# Minibinder variants against Coxiella burnetii GTP cyclohydrolase 1

Target, GTP cyclohydrolase 1: MSNTIADHVKAILIALGEDPNREGLRDTPKRYEKALEHLTKGYHEKLPSVVKKAVFQSGMDEMVILKDIELYSLCEHHLLPFIGRCHVAYLPSGKIIGISKLARIVDMFAKRLQVQENLTKQIAEAILTATEAKGVGVIIEAKHLCMMMRGVEKQNSEMTTSVMLGTFRKDDRTRSEFLSLIRK

Starting minibinder, 71 residues: GHYLVLDYEAIKAIMEADEGLQENGATDDQLQEFDRQVRAILRQAKDNEEFIRRVREAFRRFLYEVVLPSQ

The two are predicted to dock like this:
Amino acid sequence: MSNTIADHVKAILIALGEDPNREGLRDTPKRYEKALEHLTKGYHEKLPSVVKKAVFQSGMDEMVILKDIELYSLCEHHLLPFIGRCHVAYLPSGKIIGISKLARIVDMFAKRLQVQENLTKQIAEAILTATEAKGVGVIIEAKHLCMMMRGVEKQNSEMTTSVMLGTFRKDDRTRSEFLSLIRK
Amino acid sequence: GHYLVLDYEAIKAIMEADEGLQENGATDDQLQEFDRQVRAILRQAKDNEEFIRRVREAFRRFLYEVVLPSQ
């Protein structure tokens, strides 16, 4: 037996008591492998390769805010998804990053086995490193499928985590501005 | 202050444009130039609807006038 992800998925199906050759499951091992490779491709990426040359000197000196960045990640505890949104902001200090690279940084860390608290911190620290910003704010709001599937469907089971660095941590006005803008 | 707050649809438009340029062979220098155009739009657009429209227009022009001819 080869050691591919698809081979291991087939073995999981057999262990569950399923027939991996039935029509509905015949292609499932390969489809799952492709999906899992996509959801974990952040392991093959590094910050310099994601950002490349897209850090520029600029006179932009106001808060840059992206809200509702799509977030899809896998909880390392159960290998089940958590799904939600990520809000990022930074205050430039002479350097800015290409706007698409902010979303790509979020994806790079989200596409791994993760803990939401660690994910939030990793994104914030990466943006700070890439931009040398005066401050960075990152907030993740996500629902965890393991919690939803275990009987918490009656209430909003959204987990919110935040990391505030530099001016976002030290200056209440900066933090309040960020928080108010992502609720609009 | 702050710049225009980019929402889900605006971020999606930027990411789709970036992916489209990469799939068609855009170099890193070309992607940097497109990023510059997106930042100019960020400073000029009044709202997310205008931002999205202008990003998609910039993507089409950049793809056909810069990226594809350089192949």

The site on the target centres on a strand, V64 to L66, and a hydrophobic patch that includes F56, M60, I96 and I99. Around it lie the basic residues K52, K53, K101 and R104 and the acidic D68 and E70. The binder lays its N-terminal loop along the strand, runs helix 1 from target E70 to R104, and sets helix 2 across F56 and I99.

Structures and effects on binding all come from a prediction model, so they are plausible estimates and none is measured. Each mutant is made from, and compared with, the parent, meaning the best design so far. Binder residues discussed here are numbered below 50, target residues above it.

## The N-terminal loop and the helix faces

Y3N with M15E scores far below the parent in the prediction. In the parent, binder Y3 lies against target M60, E62 and V64, while M15 in helix 1 rests on S100, A103 and R104. The model cannot place the mutant reliably, so there are no new contacts to read. A carboxylate may be a poor substitute for methionine against A103, though neither change is tested alone.

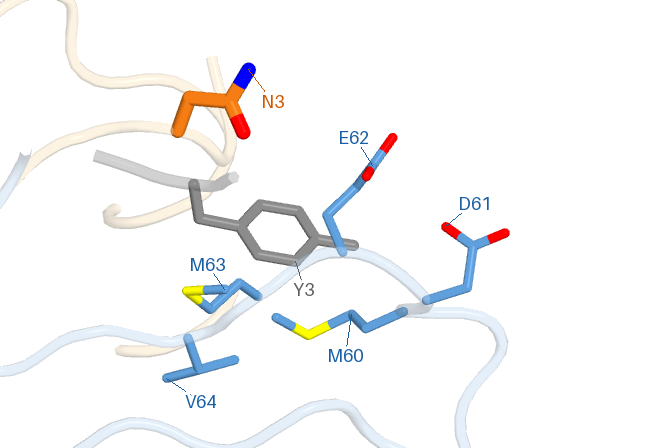
Y3N laid onto the parent's pose, with the old side chain gray, the new one orange and target M60 to V64 blue. The close-ups each come from a single predicted structure, whose polar contacts are dashed; the description keeps to bonds found in a majority of the models.

Y3N with L42Y raises predicted affinity sharply. Binder N3 keeps the main-chain pairing with target M63, and its short amide now hydrogen-bonds to the backbone of E62 and M63. In helix 2, L42 touches only I99, whereas the larger Y42 also reaches M60. Either change could supply the gain, and the result makes M15E the likelier cause of the previous loss. Both changes carry forward into the new parent.

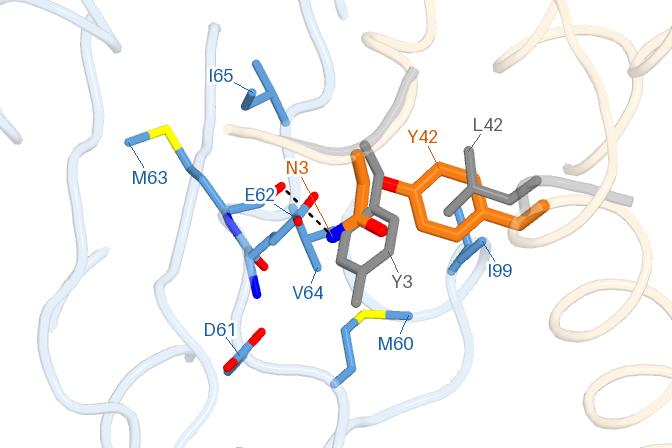
Y3N and L42Y beside target M60 to I65 and I99.

Y8L with Q32E comes out far behind in the prediction. In helix 1, L8 still touches target E70 but lacks the hydroxyl to hydrogen-bond with it. In helix 2, E32 stays against K53 and F56 but loses the hydrogen bond to the K53 backbone, plausibly because glutamate cannot donate one as glutamine does. Binder N3 also loses its backbone hydrogen bonds, and a new salt bridge from binder K12 to E70 does not compensate.

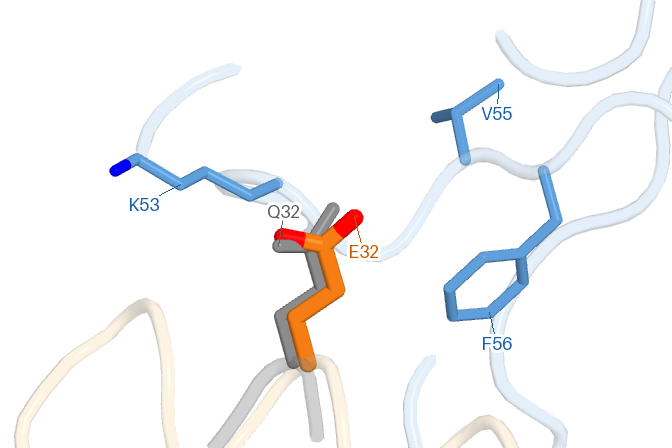
Q32E with target K53, V55 and F56.

## Acidic residues at the binder's edge

E23K leaves predicted affinity about where it is. Neither side chain makes a lasting contact with the target from this helix 1 position, which probably explains why even a charge reversal is tolerated. The parent keeps E23.

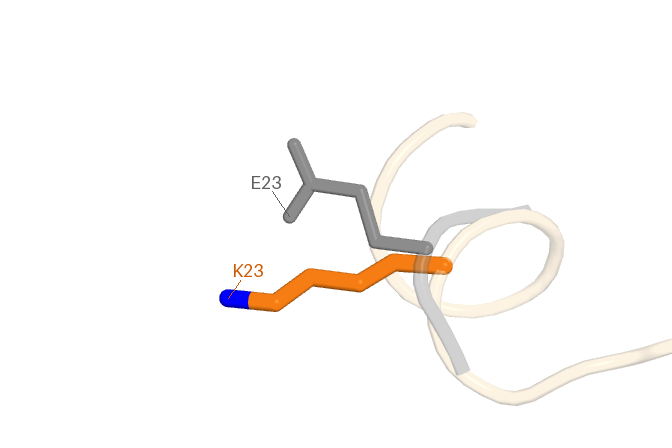
E23K, with no target residue near enough to draw.

With D28L and D29N, predicted affinity falls steeply. In the parent, these helix 2 aspartates form salt bridges with target K52 and K53, respectively. L28 only grazes K52, and N29 has no stable partner. Asparagine is close to aspartate in shape, so charge seems to be what these lysines call for, although the cost cannot be divided between the changes.

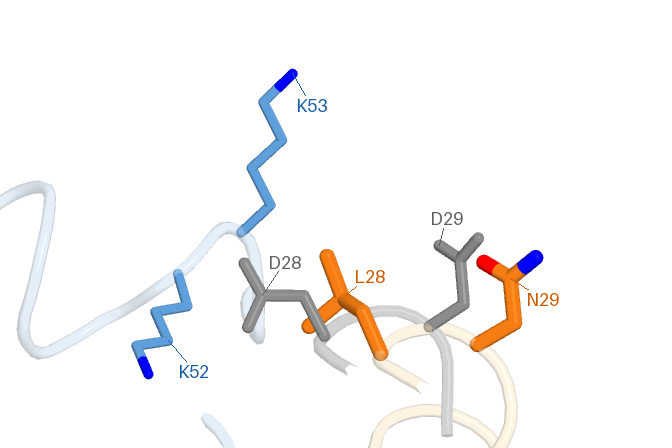
D28L and D29N opposite target K52 and K53.

## The loop along the target strand

L4F is far less likely to bind, by the model. Binder L4 only brushes target I65, yet the mutant has no dependable placement on the target. The contacts do not explain so large a loss; perhaps the ring disturbs the shape of the loop.

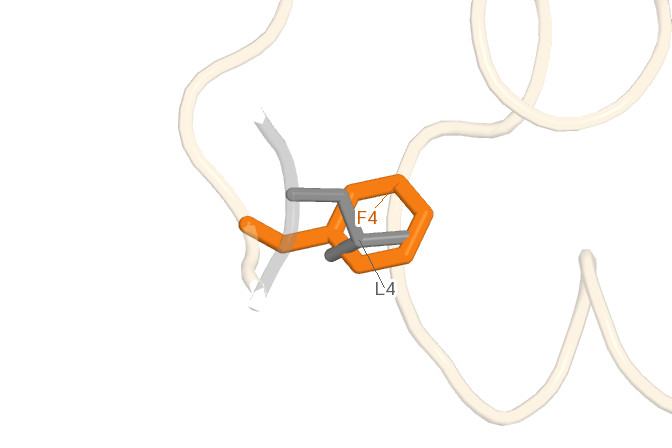
L4F laid onto the parent's pose, with no target residue close enough to show.

H2T with N3I underperforms in silico. Binder H2 lies against target I65 and L181 and bonds through its backbone to E62, whereas T2 merely skims E62. I3 leaves M60 and M63 for L181, and the hydrogen bonds at this position disappear. Isoleucine has no polar group to offer the target backbone, which may let the loop slip.

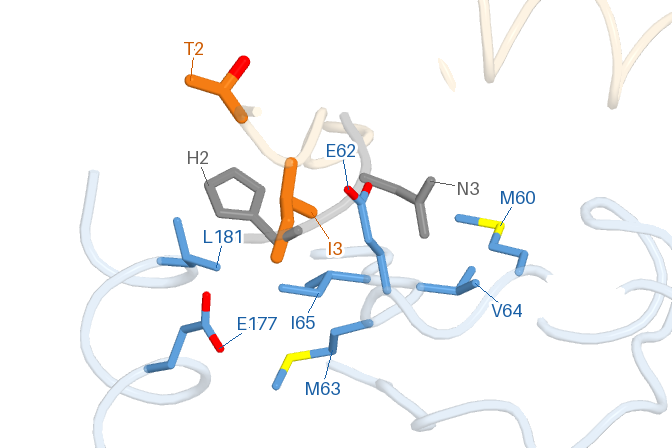
H2T and N3I among target M60, E62, M63, I65 and L181.

N3H alone scores below the parent in the prediction. The histidine hydrogen-bonds to target E177 instead of the E62 and M63 backbone, and binder Y42 and R43 lose touch with M60. Polarity alone seems insufficient here: where the residue sits probably matters too.

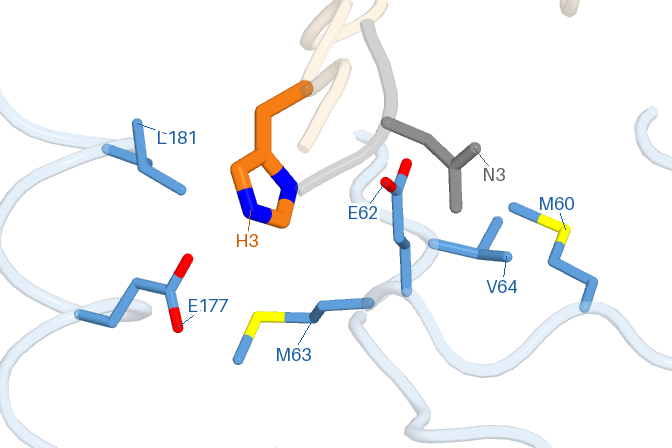
N3H with target M60, E62, M63, E177 and L181.

For N3P with D18V, predicted affinity drops a long way. P3 touches target M63 and L181, but proline has neither a backbone NH nor a side-chain amide, and the hydrogen bonds go. In helix 1, V18 gives up the aspartate's salt bridges to K101 and R104 and hardly reaches S100. Separate parts of the interface suffer together, so neither change can take all the blame.

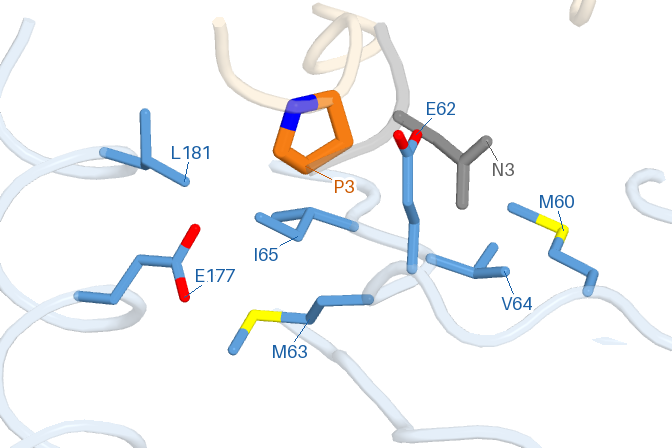
N3P near target M60, E62, M63 and L181.

L6P falls far behind the parent in the prediction. Binder L6 pairs its main chain with target I65 and K67 and tucks its side chain against L66 and I99. Proline retains only the K67 bond. The likely cost is twofold: the missing NH interrupts the strand pairing, and the small ring cannot fill the leucine's hydrophobic space.

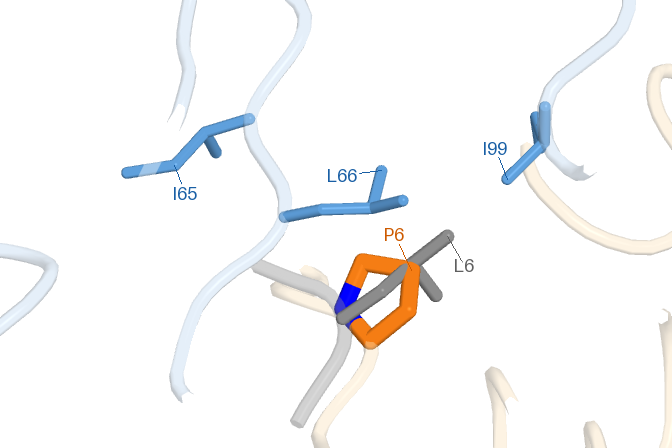
L6P against target I65, L66 and I99.

## The hydrophobic patch and the acidic rim

Y8N with Y42F comes out ahead in the prediction. Binder N8 keeps a hydrogen bond to target E70 and adds contact with D68, while binder K12 gains a salt bridge to E70. F42 still covers M60 and I99, suggesting that the ring does this job without a hydroxyl. The gain comes despite some lost main-chain bonding at binder H2 and N3, and cannot be assigned to one change. This mutant becomes the parent.

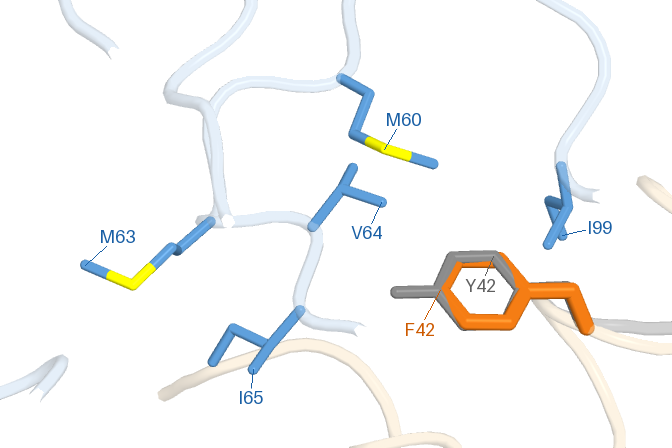
Y42F over target M60, M63, V64, I65 and I99.

R39M outperforms that parent in silico. From helix 2, R39 touches target I96, whereas M39 touches I99 as well. A flexible, uncharged side chain probably suits these isoleucines better than one ending in a guanidinium group. Binder D18 also regains a salt bridge to R104. M39 carries forward.

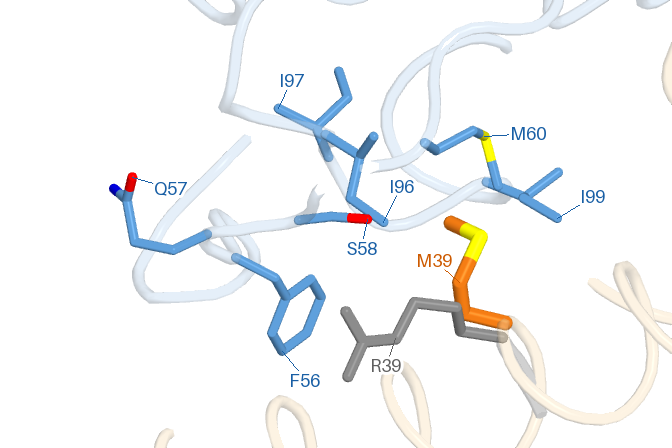
R39M among target F56, M60, I96 and I99.

N3H with N8S scores about level with the parent in the prediction. This time H3 stays by target M60 and E62 and pairs its main chain with M63, which may be why histidine is tolerated here but not earlier. S8 keeps contact with D68 and loses E70, against which binder K12 now lies. Neither change is kept.

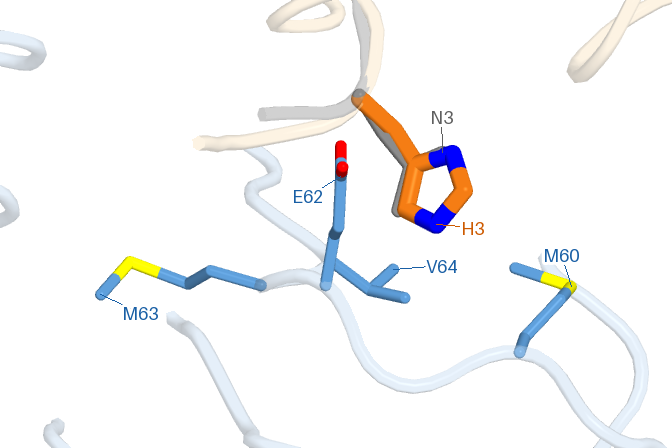
N3H beside target M60, E62, M63 and V64.

N8K with D18Q is much less likely to bind, by the model. K8 remains next to target D68 and E70, but loses the hydrogen bond and forms no salt bridge despite its complementary charge. Q18 still touches S100 but lacks the salt bridges to K101 and R104. Both losses could contribute, as could a looser hold by binder H2 and N3.

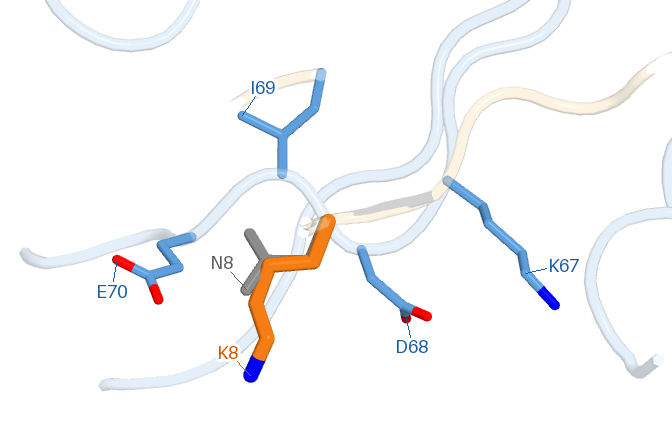
N8K alongside target K67 to E70.

L6F with N8Y lowers predicted affinity greatly. Local contacts explain little: F6 keeps the leucine's partners, and Y8 hydrogen-bonds to target E70 as in earlier parents, though it loses D68. Further along the loop, binder H2 leaves L181, and N3 loses M60 and its bond to E62. One possibility is that the bulkier ring at position 6 displaces the loop.

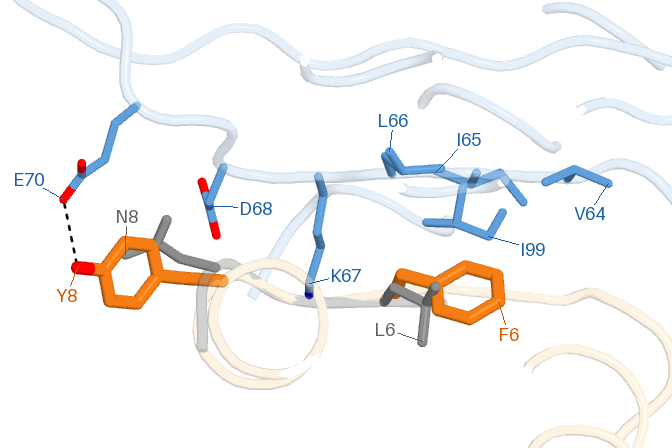
L6F and N8Y with target V64 to D68, E70 and I99.

## The basic patch at target K101 and R104

H2K with D18Q underperforms the parent in silico. Binder position 2 trades contact with target L181 for a salt bridge to E177. Q18 makes only glancing contact with S100, K101 and R104. The new ion pair at the loop tip may be worth less than those lost from helix 1, though the changes are not separated.

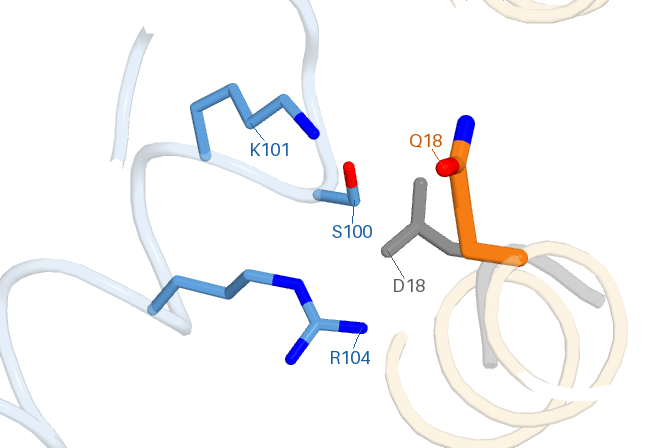
D18Q facing target S100, K101 and R104.

Predicted affinity falls with D18S and D35G. S18 scarcely meets target S100 and makes no salt bridges. In the parent, D35 of helix 2 fits against A54, F56 and G98 and pairs with K101; glycine leaves only a faint touch on F56. The basic patch loses its acidic partners, a likely reason for the decline, and glycine may also destabilise the helix.

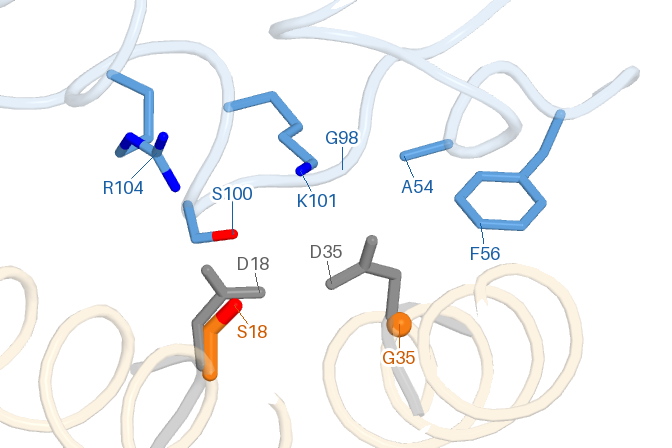
D18S and D35G with target A54, F56, G98, S100, K101 and R104.

## The whole interface

The best design is the parent established by R39M. It differs from the start by Y3N, Y8N, R39M and L42F, has far higher predicted affinity, and is modelled with a confident interface.

Its sequence: GHNLVLDNEAIKAIMEADEGLQENGATDDQLQEFDRQVMAIFRQAKDNEEFIRRVREAFRRFLYEVVLPSQ

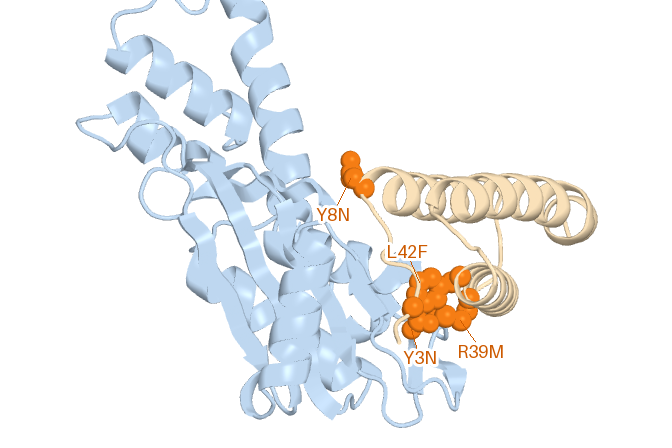
The final complex, with the target pale blue, the binder pale orange and the side chains that differ from the start as orange spheres.

Along the target strand, the predictions favor a binder loop that can hydrogen-bond to backbone. Leucine at position 6 pairs with target I65 and K67, and asparagine at position 3 reaches E62 and M63, with histidine tolerated only in one setting. Over target M60, I96 and I99, they favor uncharged bulk: methionine at binder position 39 and an aromatic ring at 42. Binder V5, I11, I14 and M15 extend this nonpolar face.

Around that core, the favored design places binder D18 and D35 against target K101 and R104, and D28 and D29 against K52 and K53. Binder Q32 hydrogen-bonds to the K53 backbone, while N8 and K12 meet target E70. Most of these preferences rest on paired changes, so individual contributions remain uncertain.

The predictions argue most directly against proline at binder position 6 and phenylalanine at 4. With less certainty, they disfavor a bulky ring at 6, isoleucine or proline at 3, glutamate at 15 or 32, and removal of the aspartates that face the target's lysines and arginine.